A binder for this site on a bacterial cyclophilin-like domain-containing protein has to satisfy a surface that is partly aromatic and partly charged. Tyrosine, tryptophan and phenylalanine rings offer surfaces to bury, but they lie among acidic and basic side chains and loop backbone whose polar groups need either water or a partner.

The target sequence is: MQVTIRTAGRSVAVILDDTAIARDFAAFLPLKLELSDYGKVEKIADLPRSLDVAAEAAGYSPATGDVAFYAPWGNLAIFLHEFRYSDGLVRLGRIDAGLDVLAAPGALTVTIEATSVASQTIKGSQT

The starting design, a 63-residue minibinder, is: NEPPEDPKEQIPFYTELIAELREKLANGEDLSEEEREEIEDEIEYDLLSLRRAIADYEAKNRQ

The binder's second helix runs across the target's Tyr38, Tyr70, Trp73 and Phe83. Its N-terminal loop and first helix approach the target loop carrying Arg84, Tyr85 and Asp87. All structures and binding outcomes here are computed, and none is measured. Each round mutates the working design, meaning the best binder so far, and is compared with it.

## Round 1: D46Q and S49D

In the binder's second helix, Asp46 forms a salt bridge with the target's Arg84, and Ser49 rests against the target's Phe83. The double mutant comes out far behind in the prediction and is dropped.

The model cannot place it reliably on the target. Losing an ion pair and putting a carboxylate beside an aromatic ring could each be costly, but this round cannot separate them.

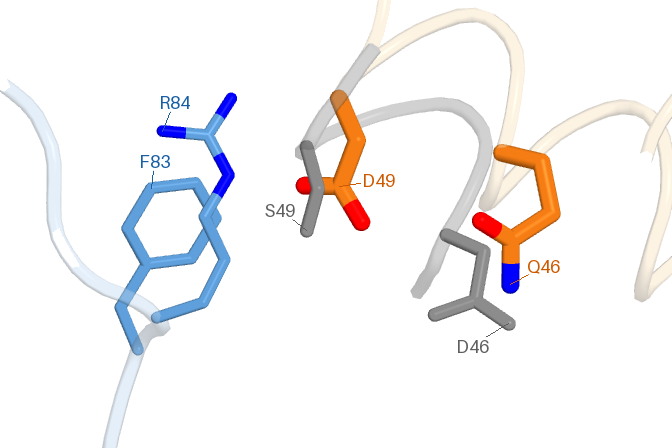
S49D and D46Q near the target's Phe83 and Arg84, with old side chains in gray, new ones in orange and target residues in blue. Throughout, dashed lines are the polar contacts of just the one model drawn; the text counts only contacts that most of the models share.

## Round 2: R52W

Arg52, in the second helix, lies against the target's Tyr38, Tyr70, Phe83 and Ser86, pairs with its Glu42, and hydrogen-bonds through the backbone to Tyr70. Tryptophan is predicted to impair binding severely, so arginine stays.

No dependable complex emerges. Arginine probably suits this spot because it can slide between rings and still deliver a positive charge to the target's Glu42, which a rigid, neutral indole cannot do.

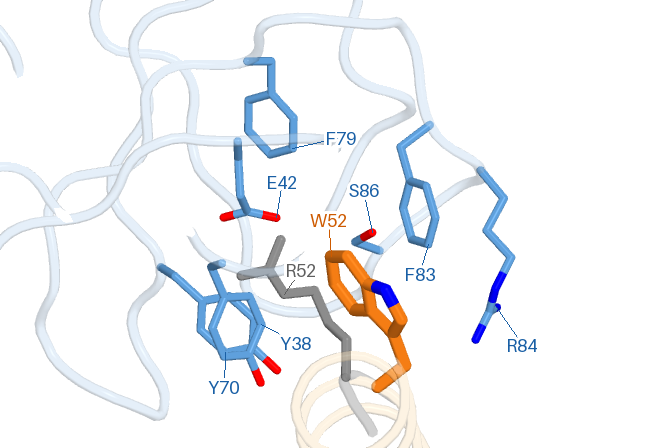
R52W among target residues including Tyr38, Glu42, Tyr70 and Phe83.

## Round 3: P7G

Pro7, in the first helix, touches the target's Asp87. The glycine variant falls behind in the prediction and is set aside.

Gly7 keeps no lasting contact with the target. Proline supplies both a contact surface and a constrained backbone, and glycine gives up both, which may loosen this end of the binder.

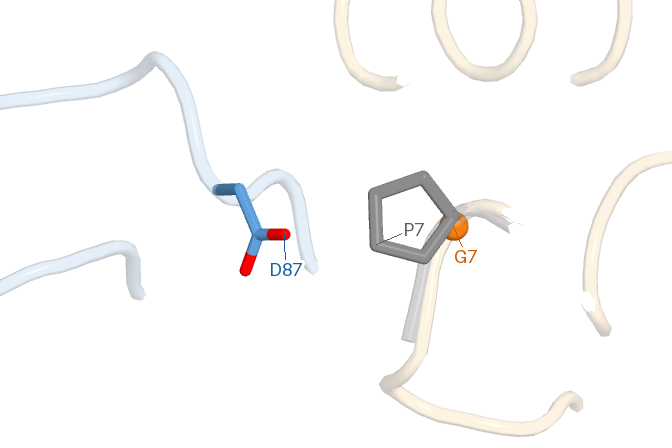
P7G beside the target's Asp87.

## Round 4: N61Q

Asn61, near the end of the second helix, has no regular partner on the target. The mutation is predicted to improve binding, and Gln61 enters the working design.

Gln61 also stays clear of the target. Elsewhere, the binder's Gln10 gains a hydrogen bond to the target's Arg84, while its Arg52 loses touch with Ser86. These shifts do not clearly explain the gain, though glutamine's greater preference for helices may contribute.

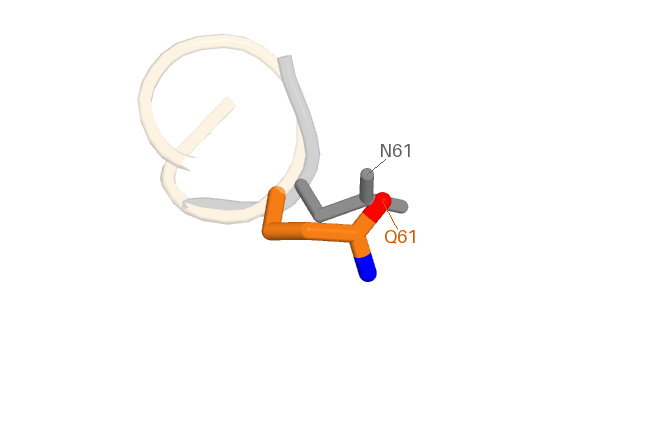
N61Q, with no target residue near enough to be drawn.

## Round 5: D41Y and A55I

Both positions lie in the second helix, where Asp41 now only grazes the target's Lys40 and Ala55 sits against its Tyr70 and Trp73. Together the mutations put the design far behind in the prediction, and neither is kept.

The binder's placement becomes uncertain. Both side chains grow, so crowding is plausible, but the pair alone does not show where.

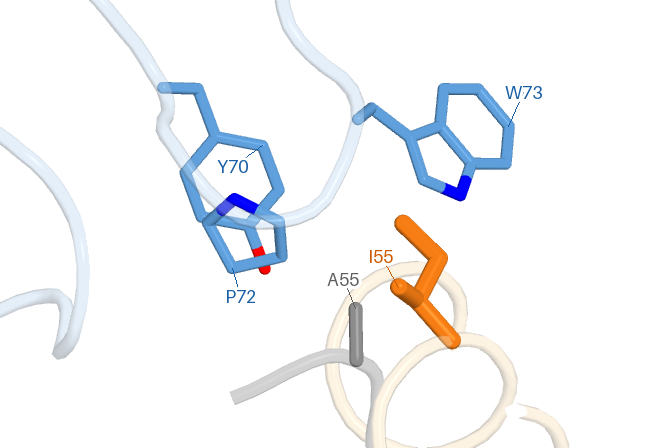
A55I next to the target's Tyr70, Pro72 and Trp73.

## Round 6: E5S

Glu5, in the N-terminal loop, leans on the target's Tyr85. Serine leaves predicted binding about the same and is not adopted.

Ser5 still touches Tyr85, suggesting that this contact needs neither charge nor length. The target's Arg84 changes partners, leaving the binder's Gln10, Ser49 and Asp56 for its Glu42, Tyr45 and Asp46, with no evident net benefit.

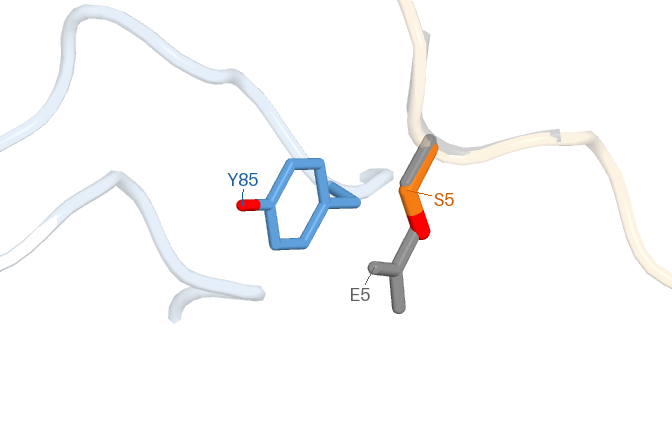
E5S beside the target's Tyr85.

## Round 7: A55I

This time only Ala55, which faces the target's Tyr70 and Trp73, is mutated. The prediction puts the variant far behind, and alanine remains.

Ile55 keeps those neighbours and also reaches the target's Pro72, so more contact is not necessarily better. A branched side chain probably holds the helix off a surface that a methyl group fits closely. This mutation alone could account for the loss in round 5.

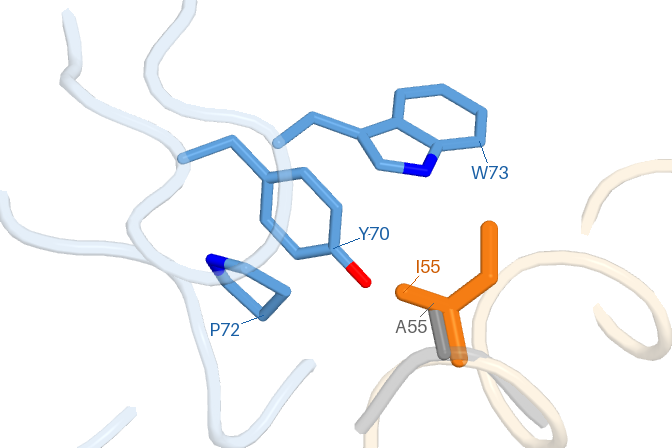
A55I against the target's Tyr70, Pro72 and Trp73.

## Round 8: D41Y

The other half of round 5 replaces Asp41, which makes glancing contact with the target's Lys40. The design comes out about level in the prediction, and the working design is unchanged.

Tyr41 likewise just brushes Lys40. The position appears peripheral enough to tolerate a ring, which further implicates A55I in the earlier pair.

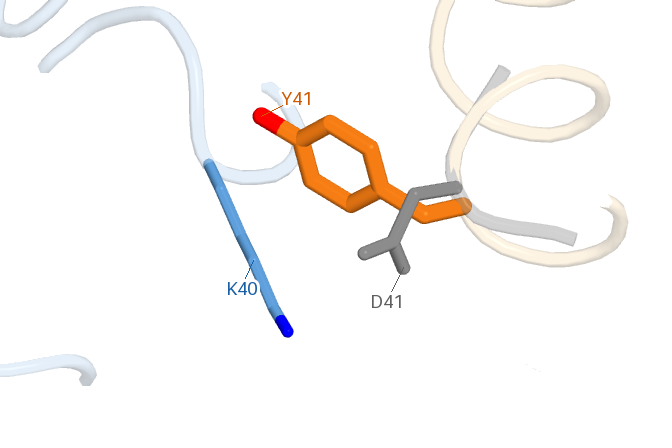
D41Y near the target's Lys40.

## Round 9: L48V

Leu48, in the second helix, covers the target's Tyr38, Gly39 and Phe83, and its backbone hydrogen-bonds to Tyr38. Valine is predicted to impair binding and is discarded.

Val48 still meets both rings but loses Gly39 and the hydrogen bond. Leucine's longer reach likely fills this patch better, and valine's branching close to the backbone is less comfortable in a helix.

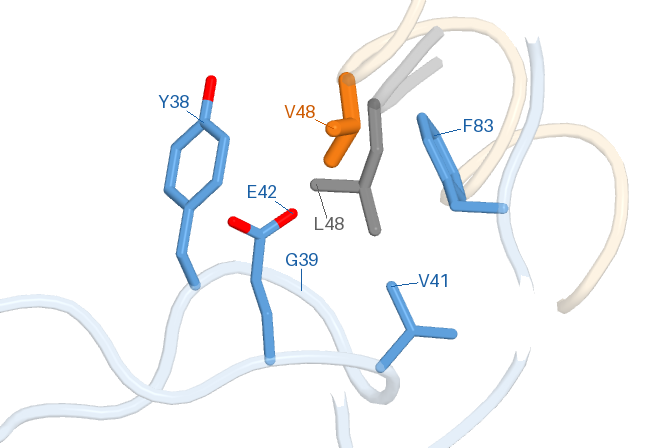
L48V with target residues including Tyr38, Gly39 and Phe83.

## Round 10: D56Y

Asp56, in the second helix, hydrogen-bonds to the target's Tyr70 and Ser86 and to the backbone of Asp87 and Gly88. In the working design it also pairs with the target's Arg84. Tyrosine comes out far behind in the prediction, so aspartate is retained.

Tyr56 lies against the target's Pro72, Asp87 and Gly88 but makes none of those polar bonds. The binder's Glu5 and Pro7 also lose their contacts. A compact carboxylate can accept hydrogen bonds from several directions, and it seems to anchor this loop as a ring cannot.

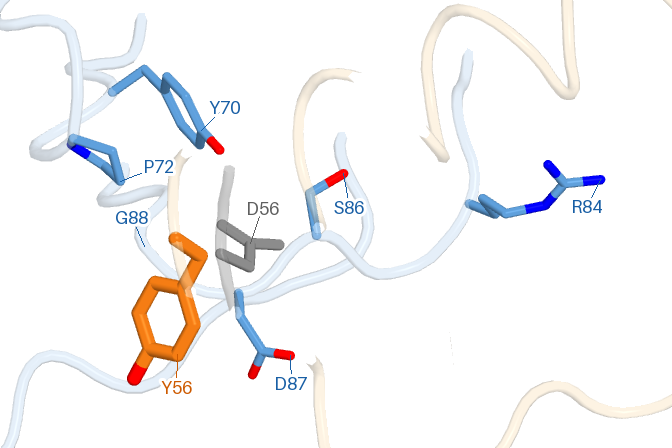
D56Y amid target residues including Tyr70, Ser86, Asp87 and Gly88.

## Round 11: S49L

Ser49 currently hydrogen-bonds through its backbone to the target's Arg84. A large loss of binding is predicted for leucine, and it is not carried forward.

Leu49 preserves that bond and adds contact with the target's Phe83 and Arg84, while the binder's Asp56 loses its salt bridge to Arg84. That bridge also vanishes in harmless variants, so the contacts explain little. The space may simply be too tight for leucine.

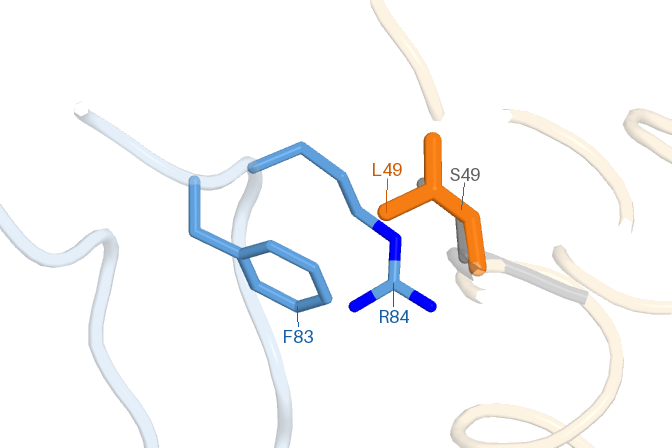
S49L beside the target's Phe83 and Arg84.

## Round 12: E5Y and S49A

Glu5 touches the target's Tyr85, and the backbone of Ser49 bonds to the target's Arg84. Mutating both leaves the design roughly level in the prediction, and the pair is not kept.

Tyr5 maintains the Tyr85 contact, and Ala49 rests on the target's Phe83 without the bond to Arg84. Both seem tolerated, although opposing effects could be cancelling.

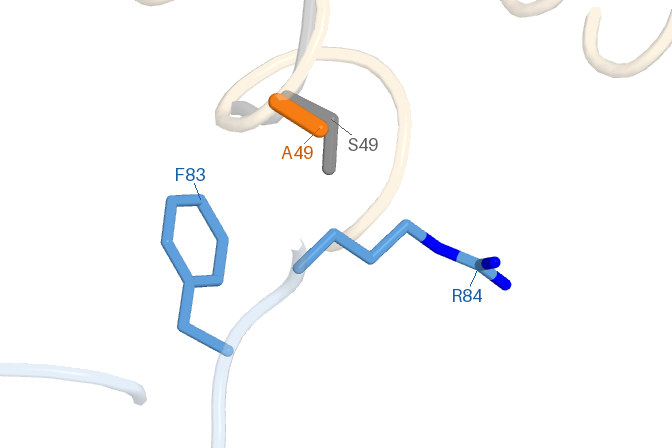
S49A near the target's Phe83 and Arg84.

## Round 13: Y45L

Tyr45, in the second helix, contacts the target's Val41 in the working design. The leucine variant comes out behind in the prediction, so tyrosine stays.

Leu45 touches the target's Phe83 instead of Val41. In the starting design, tyrosine spans Val41, Phe83 and Arg84, so a long, flat side chain probably covers this stretch better.

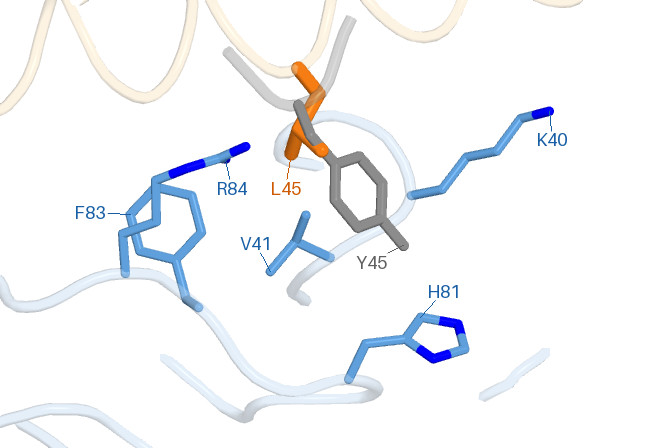
Y45L with target residues including Val41, Phe83 and Arg84.

## Round 14: Q10H and R52Y

Gln10, in the first helix, hydrogen-bonds to the target's Arg84 and the backbone of Tyr85. Arg52 lies among the target's Tyr38, Tyr70 and Trp73 and pairs with its Glu42. These mutations are predicted to impair binding greatly and are dropped.

The model finds no trustworthy arrangement. The result echoes round 2, where a ring also replaces Arg52, but His10 may share the responsibility.

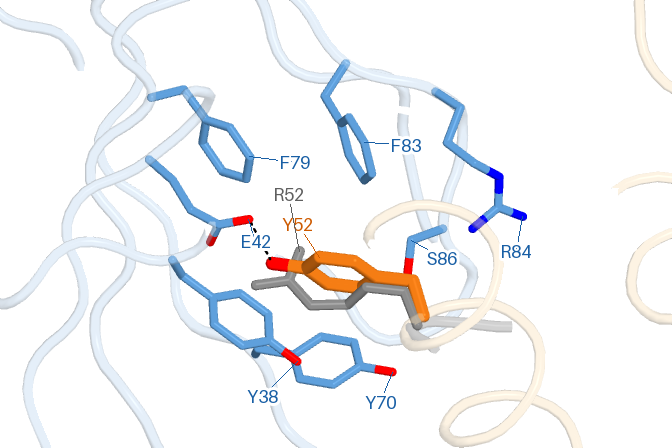
R52Y among target residues including Tyr38, Glu42, Tyr70 and Phe83.

## Round 15: P3Y

Pro3, in the N-terminal loop, makes no persistent target contact in the working design. Tyrosine comes out ahead in the prediction and is carried forward.

Tyr3 both lies against and hydrogen-bonds to the target's Arg84. That arginine also regains the binder's Tyr45 and Asp46 at the expense of Gln10 and Asp56, and the binder's Asp41 pairs with the target's Lys40. Similar rearrangements occur without any gain, so the likelier cause is tyrosine itself, whose ring and hydroxyl both suit a guanidinium group.

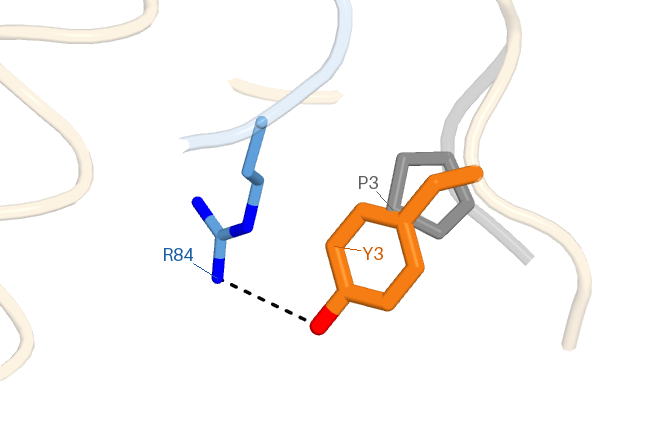
P3Y beside the target's Arg84.

## Round 16: E5N and S49A

Glu5 still touches the target's Tyr85, and Ser49 now hydrogen-bonds to the target's Arg84. Predicted binding improves, and both mutations join the working design.

Asn5 keeps the Tyr85 contact, while Ala49 nestles against the target's Phe83 and Arg84. Alanine may fit this narrow space well and favor the helix, but neither mutation can take the credit alone. Round 12 includes S49A without a gain, although with different residues at binder positions 3 and 5.

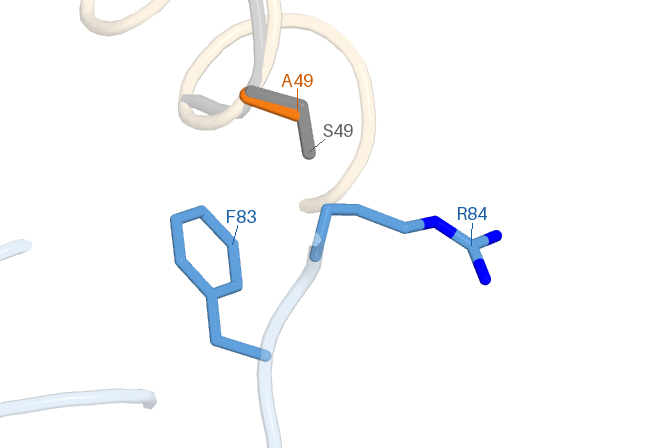
S49A against the target's Phe83 and Arg84.

## Round 17: Y14R and A49H

Tyr14, in the first helix, lies against the target's Arg84, and Ala49 touches both Phe83 and Arg84. The prediction places this variant far behind, and the working design stands.

No reliable binding geometry is found. Arg14 could repel the target's arginine, and His49 could overfill the space, as leucine may in round 11. Either or both might be responsible.

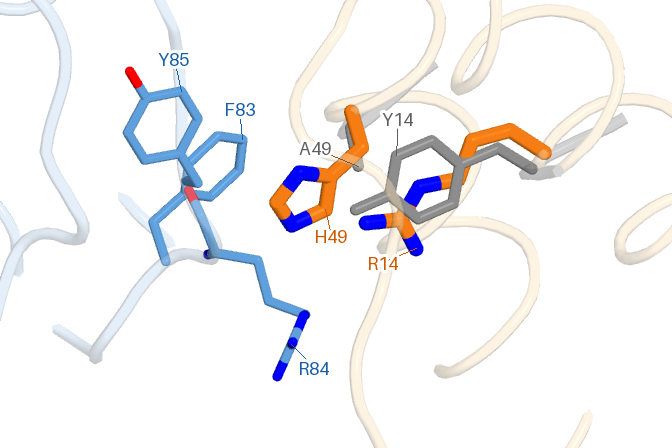
A49H and Y14R near the target's Phe83, Arg84 and Tyr85.

## Round 18: Y3M

Tyr3 contacts the target's Arg84 and hydrogen-bonds to it. Methionine is predicted to impair binding, so tyrosine is kept.

Met3 still touches Arg84 but makes no hydrogen bond, and the binder's Tyr45 loses its contact with that arginine. Nonpolar contact alone seems insufficient, though this comparison cannot separate the value of the ring from that of the hydroxyl.

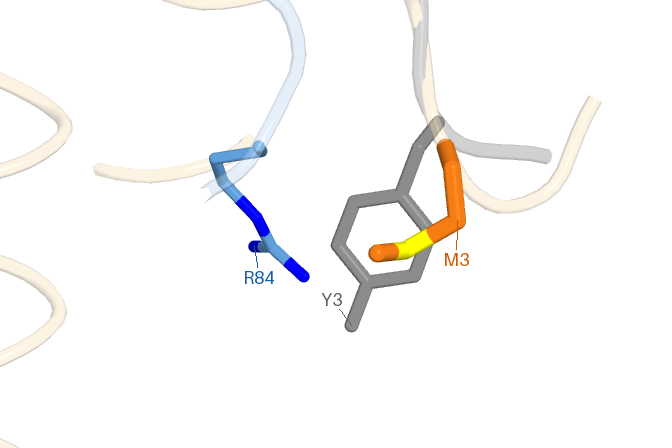
Y3M beside the target's Arg84.

## The final design and what the target favors

The best design overall comes from round 16 and carries P3Y, E5N, S49A and N61Q. It comes out far ahead of the start in the prediction, with a confidently modelled interface.

Its sequence is: NEYPNDPKEQIPFYTELIAELREKLANGEDLSEEEREEIEDEIEYDLLALRRAIADYEAKQRQ

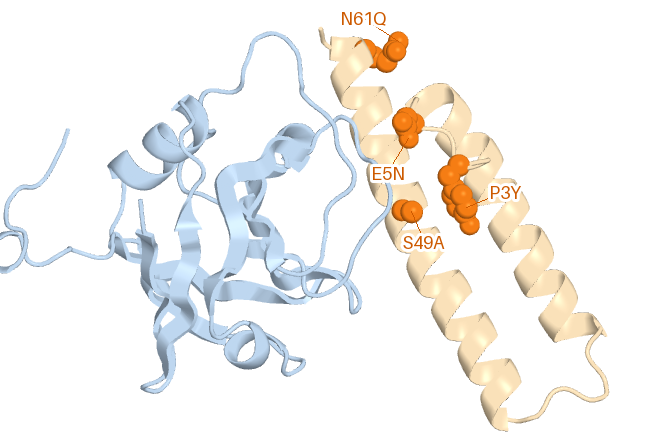
The whole final complex, with the target in pale blue, the binder in pale orange and the side chains that differ from the start as orange spheres.

The predictions favor an interface carried by the binder's second helix. Arg52 reaches between the target's aromatic rings to its Glu42, and Asp56 gathers hydrogen bonds from the target's Tyr70 and the loop from Ser86 to Gly88. Leucine at binder position 48 and tyrosine at 45 cover the neighbouring surface better than the smaller residues tried. Positions 49 and 55 appear to need small side chains: alanine or serine at 49, and alanine at 55.

Toward the binder's N-terminus, the predictions favor tyrosine at position 3 to engage the target's Arg84, and proline over glycine at 7. Gln10 and Tyr14 also contact that target loop, but neither is tested alone. Binder positions 5 and 41 look more permissive, and glutamine at 61 helps without touching the target.

The mutations to avoid, by these predictions, are rings in place of the binder's Arg52 or Asp56 and added bulk at 49 or 55, even where the larger residue reaches more of the target.